Designing a minibinder against a phage protein

The target is a phage protein, possibly a single domain of it. The starting minibinder rests mainly against one helix, where hydrophobic side chains lie among charged ones.

Target sequence: MTSKDLLNSIISEIEKLGVELKTGDLVGAVAYISPKAGWGVWDNNRASIFDLCHEYIHAKYGDTTRCSDNDYNNPCEKRANKEATLFLWKIFEQHGATANDIARFIEVTGCPETLATIEILKSKIIDWSKKEIHTHVDDYLDQSEEEPEDWDLYRVMDACRIDYKWELLVENFIKEYYWNRFKNNKIG

Starting binder: FEPLIREFIIYLKILKKISGGNRERFFELVKELLRRMANDDGDDDDVDEDEEREIEFLASRLVDYLMKGDEDKLRRFMRENEDALFRILFRR

Every structure and outcome here is a computer prediction, with nothing measured at the bench. Mutated residues are the binder's, and the partners they touch are the target's.

1. L33S, M37F and L89W replace three residues touching target I125, the first two also meeting K122. Should this candidate bind worse than the start? Result: Yes, far worse in the prediction. No reliable pose emerges. Disruption of a hydrophobic cluster is plausible, but no single mutation can be blamed.

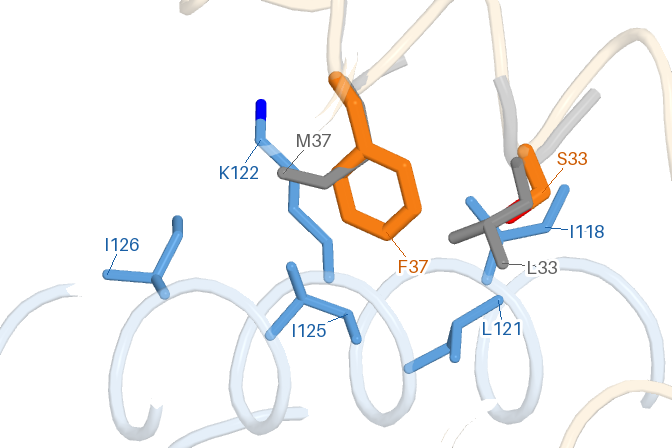
M37F and L33S near target K122 and I125, with old side chains gray, new ones orange and target residues blue. These views use one predicted model apiece and draw its polar contacts as dashes; some don't hold up in repeat predictions, and the text doesn't count them.

2. E7 rests on target W128, R25 forms a salt bridge with E113, and D43 grazes target K78. Do E7L, R25L and D43E make binding less or more avid? Result: Much less avid, as modelled. The binder's placement becomes uncertain, perhaps partly because leucine cannot keep the salt bridge.

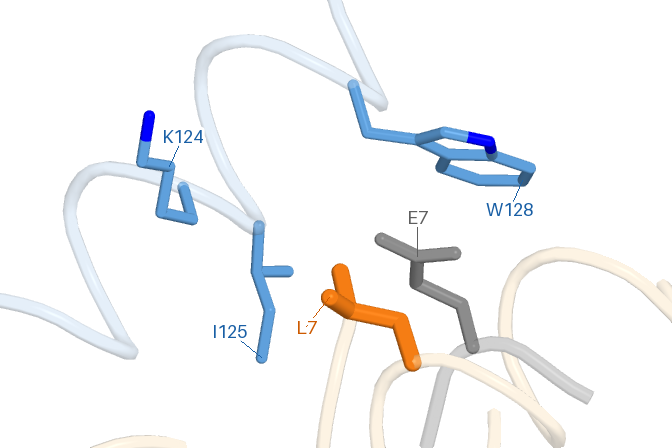
E7L beside target K124, I125 and W128.

3. L4 touches target W128, I18 meets I102, E113 and T117, and R91 has a backbone hydrogen bond with K165. Are L4I, I18F and R91E an improvement? Result: No, a predicted regression. I4 adds I125, but F18 keeps only E113, and E91 approaches D163. Lost packing and repulsion between acids may both contribute.

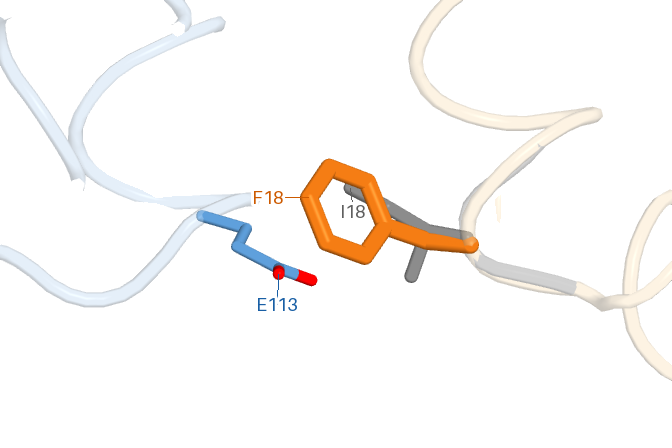
I18F beside target E113, with the old binder overlaid on the new pose.

4. L33 contacts target K122 and I125, R36 meets I118 and E119, and F90 lies against W128 and S129. Would L33W, R36W and F90G cost grip? Result: Yes, the computed grip loosens greatly. No dependable pose remains. Two tryptophans may crowd helix 2, while glycine removes a packing side chain.

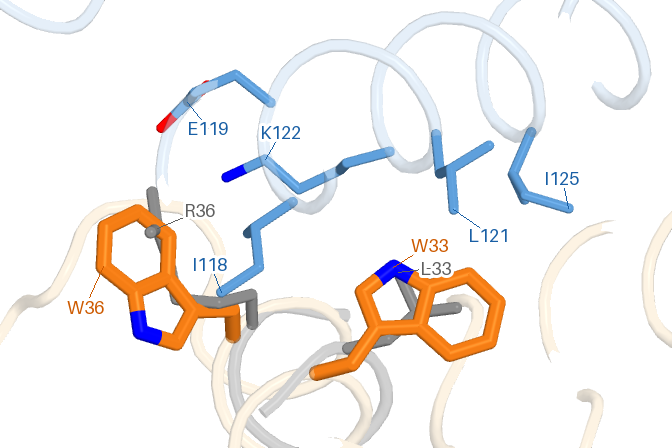
L33W and R36W near target I118, K122 and I125.

5. R36, in helix 2, touches target I118 and pairs with E119, but sits near positively charged K122. What's the verdict on R36A? Result: Favorable, with stronger predicted binding. A36 only brushes I118 and K122, and binder L33 gains L121. Relief from repulsion probably outweighs the lost salt bridge. R36A is carried forward.

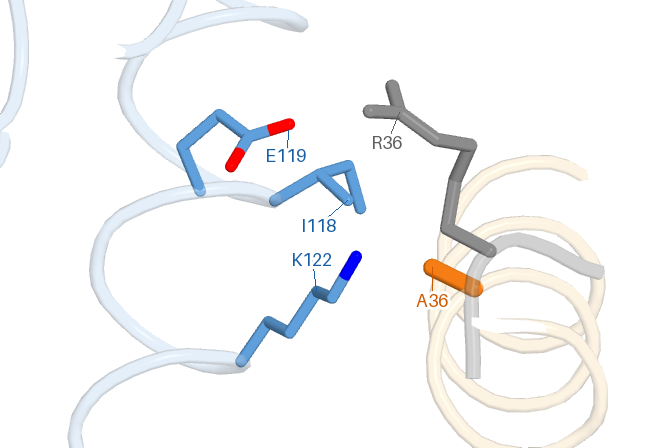
R36A beside target I118, E119 and K122.

6. K17 has no steady partner, L89 grazes target I125 and S129, and F90 grazes S129 and W166. Would K17R, L89F and F90M outcompete the running best? Result: Plausibly not; they are predicted to be evenly matched. R17 hydrogen-bonds to N100 and F89 settles against I125, while M90 makes only light contacts. The added contacts bring no clear gain, and the mutations are dropped.

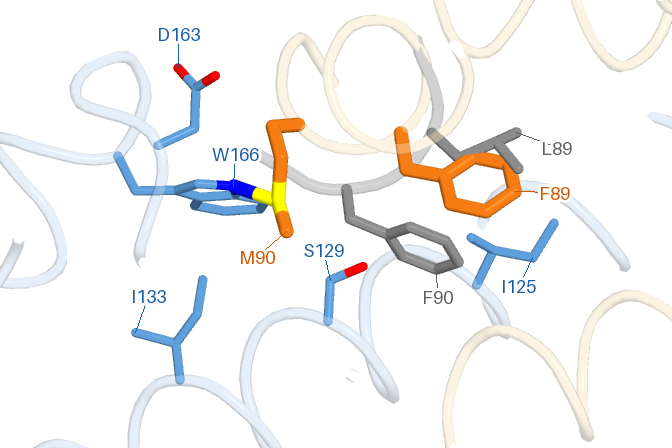
F90M and L89F near target I125, S129 and W166, with the old binder overlaid.

7. L4 touches target W128, L33 covers L121 and I125, and F90 skims S129 and W166. Should L4I, L33V and F90L weaken binding? Result: Yes, it is expected to be far weaker. The pose shifts: I4 keeps W128, V33 moves to I118, and L90 is scarcely engaged. Valine may be too short to replace leucine here.

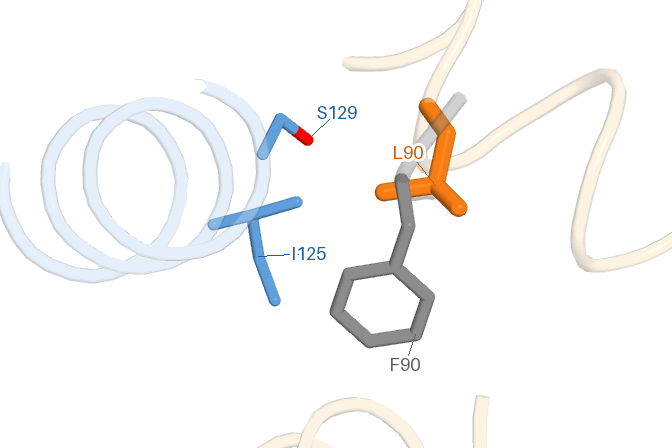
F90L near target I125 and S129.

8. L4F and L33N alter those same contacts with target W128, L121 and I125, while D40E lengthens a loop residue grazing K122. Is binding less or more avid? Result: Far less avid, by prediction. In a shifted pose, F4 leaves W128, N33 hydrogen-bonds to T117, and E40 pairs with K122. The polar gains apparently cannot replace hydrophobic packing.

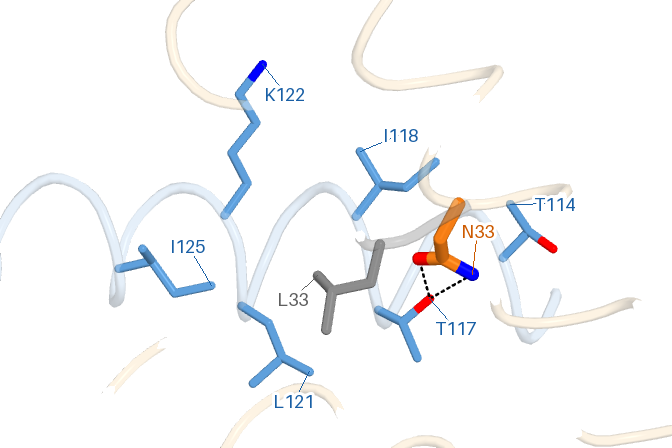
L33N near target T117, L121 and I125.

9. E7 packs against and hydrogen-bonds to target W128, L89 skims I125 and S129, and R91 brushes D163. Do E7S, L89F and R91S improve binding? Result: No, modelled binding regresses. F89 meets I125 and S91 meets D163 and K165, but S7 has no steady partner. Losing that hold on W128 may outweigh the gains.

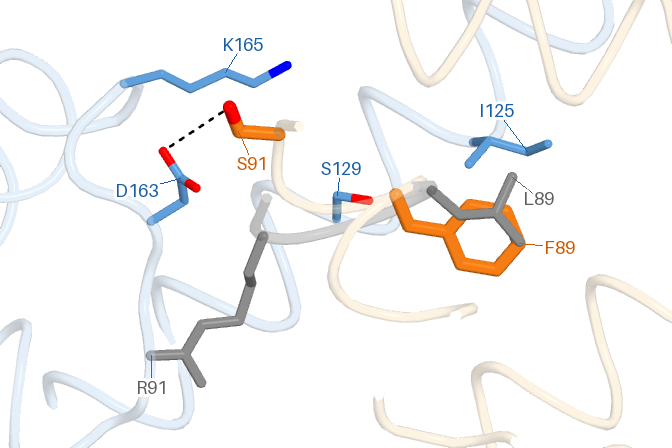
R91S and L89F near target I125, D163 and K165, with the old binder overlaid.

10. Y11, in helix 1, spans target L121, K124 and I125, while L89 and R91 still graze I125 and D163, respectively. Would Y11S, L89F and R91G loosen the grip? Result: No, the predicted grip tightens. S11 keeps L121, G91 touches little, and F89 packs against I125 with a backbone hydrogen bond to S129. A smaller side chain and a more flexible tail may let the binder seat better. All three mutations are kept.

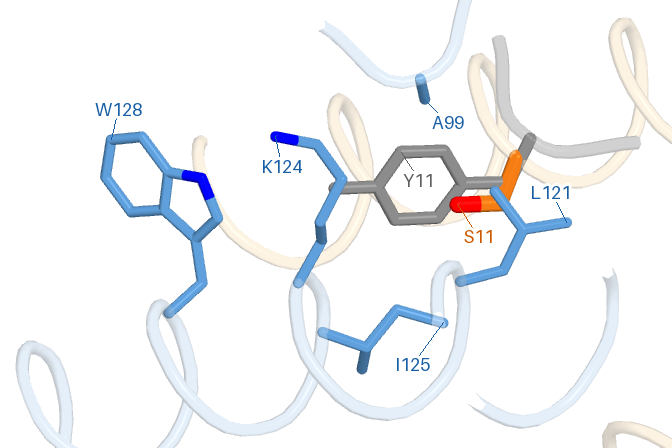
Y11S near target L121, K124 and I125.

11. Terminal R92 forms a salt bridge with target D158, hydrogen-bonds with R161 and I162, and lies along D163 and Y164. What's the verdict on R92N? Result: Unfavorable, with weaker computed binding. N92 merely brushes D163, probably lacking the reach and charge to anchor the tail.

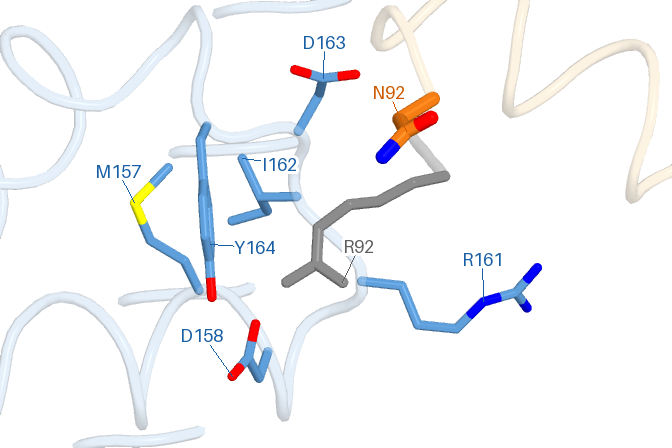
R92N near target D158, R161 and D163.

12. M37, in helix 2, nestles against target K122, I125 and I126. Would M37E outcompete the running best? Result: No, it is predicted to lose heavily. E37 only skims K122, and binder D40 loses its salt bridge to that lysine. A charge seems poorly suited to this largely hydrophobic spot.

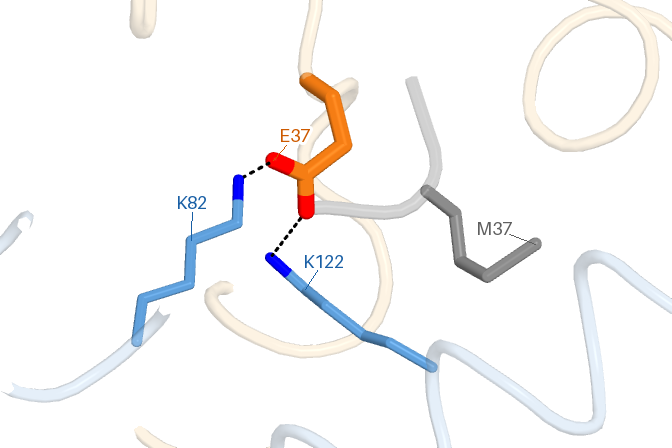
M37E near target K82 and K122, with the old binder overlaid.

13. L4 contacts target W128 and S129, E32 rests on I118, and R92 holds D158 and the nearby loop. Should L4Q, E32M and R92N make binding worse? Result: Yes, far worse as modelled. Q4 keeps W128 alone, M32 adds T114, and N92 disengages. Weakening both ends of the binder may compound the damage.

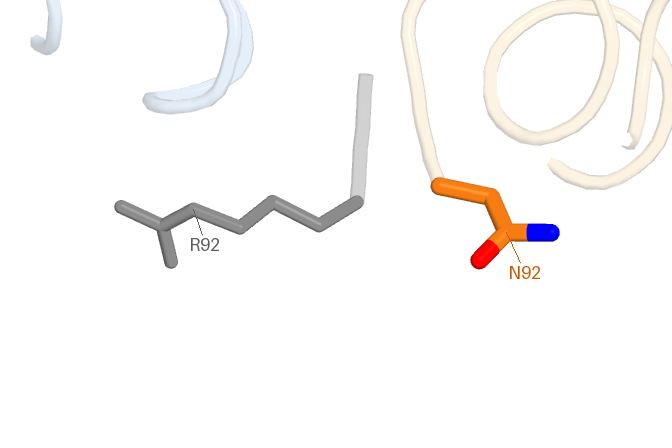
R92N with the old binder overlaid and no target residue close enough to draw.

14. A36 lightly touches target I118 and K122. Does the A36Y candidate bind less or more avidly? Result: Less avidly, in the prediction. Y36 packs against both, but binder E7 loses target K124 and binder D40 loses target K82. Bulk here may disturb the fit elsewhere.

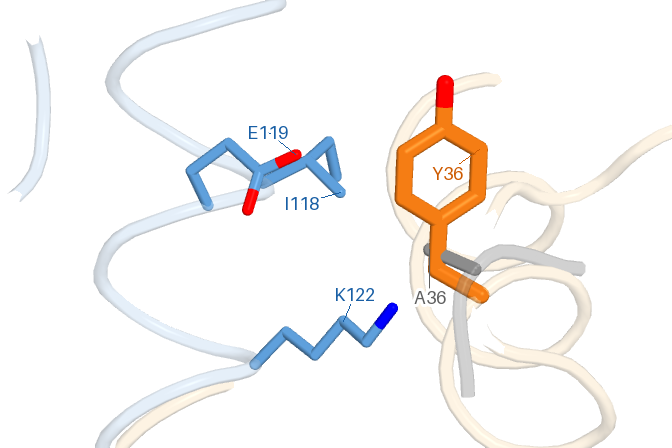
A36Y beside target I118, E119 and K122.

15. F1 has a backbone hydrogen bond with target E132, A38 has no steady partner, and F90 contacts S129, E132, I133, H136 and W166. Are F1M, A38V and F90M an improvement? Result: Yes, a predicted improvement. M1 keeps its bond and V38 remains unengaged. M90 retains backbone bonds with D163 and W166 but packs less widely, so the contacts do not explain the gain. This candidate becomes the running best.

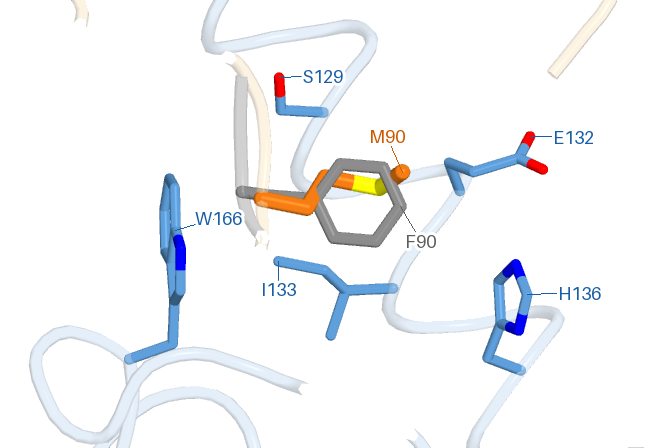
F90M among target S129, E132, I133, H136 and W166.

16. P3 touches target W128, E7 meets K124, I125 and W128, and R92 still holds D158 and the loop. Would P3R, E7V and R92N cost grip? Result: No, the computed grip stays about the same. R3 keeps W128, V7 keeps I125 and W128, and N92 has a backbone bond with R161. These contacts may suffice, but the running best is unchanged.

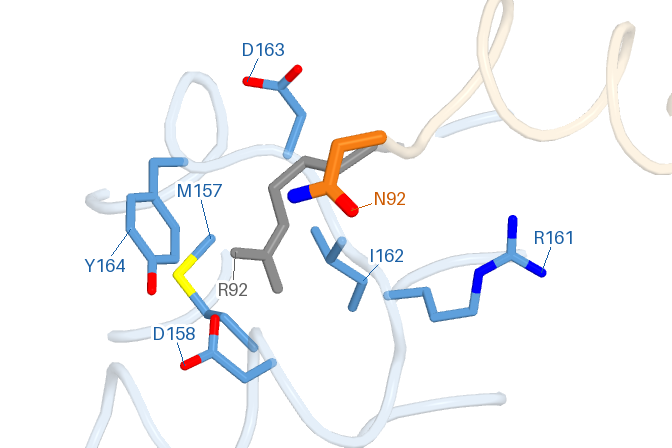
R92N near target D158, R161 and Y164.

17. R92N alone replaces the arginine that pairs with target D158 and lines the loop. What's the verdict on this background? Result: Indifferent, with no real predicted change, and it is not kept. N92 retains a backbone bond with R161, absent in candidate 11, which may explain the different outcome.

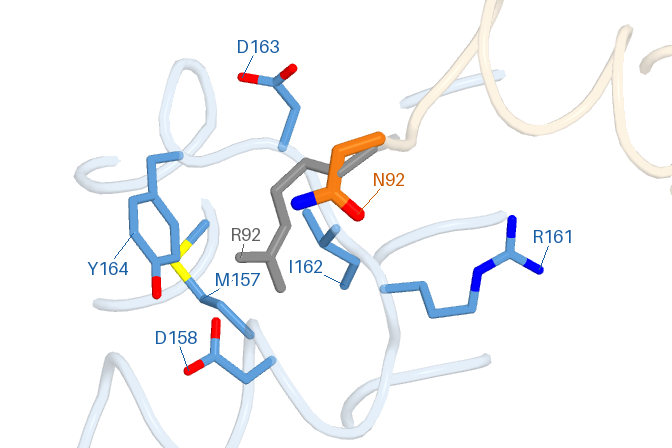
R92N beside target M157, D158 and R161.

The overall best is candidate 15, carrying F1M, Y11S, R36A, A38V, L89F, F90M and R91G. It is predicted to bind far better than the start, with a confidently modelled interface.

Final binder: MEPLIREFIISLKILKKISGGNRERFFELVKELLRAMVNDDGDDDDVDEDEEREIEFLASRLVDYLMKGDEDKLRRFMRENEDALFRIFMGR

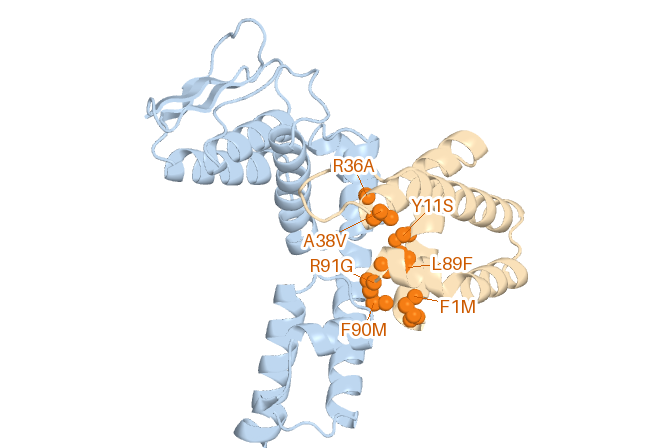
The final complex, with the target pale blue, the binder pale orange and changed side chains as orange spheres.

The predictions favor hydrophobic cover for target L121, I125 and W128, supplied by binder L4, L15, L33, M37 and F89, with position 7 large enough to reach W128. Complementary charges surround this core: binder R25 pairs with target E113, D40 with target K82 and K122, and D83 with target R161. Binder M90 and R92 fasten the tail to the target loop through backbone bonds, with arginine the safer choice at 92.

They also favor a small residue at 36, where alanine beats arginine and tyrosine. S11 and G91 suit the design too, though neither is tested alone. They disfavor an acid at 37, and every candidate replacing L33 fares far worse, albeit always alongside other mutations.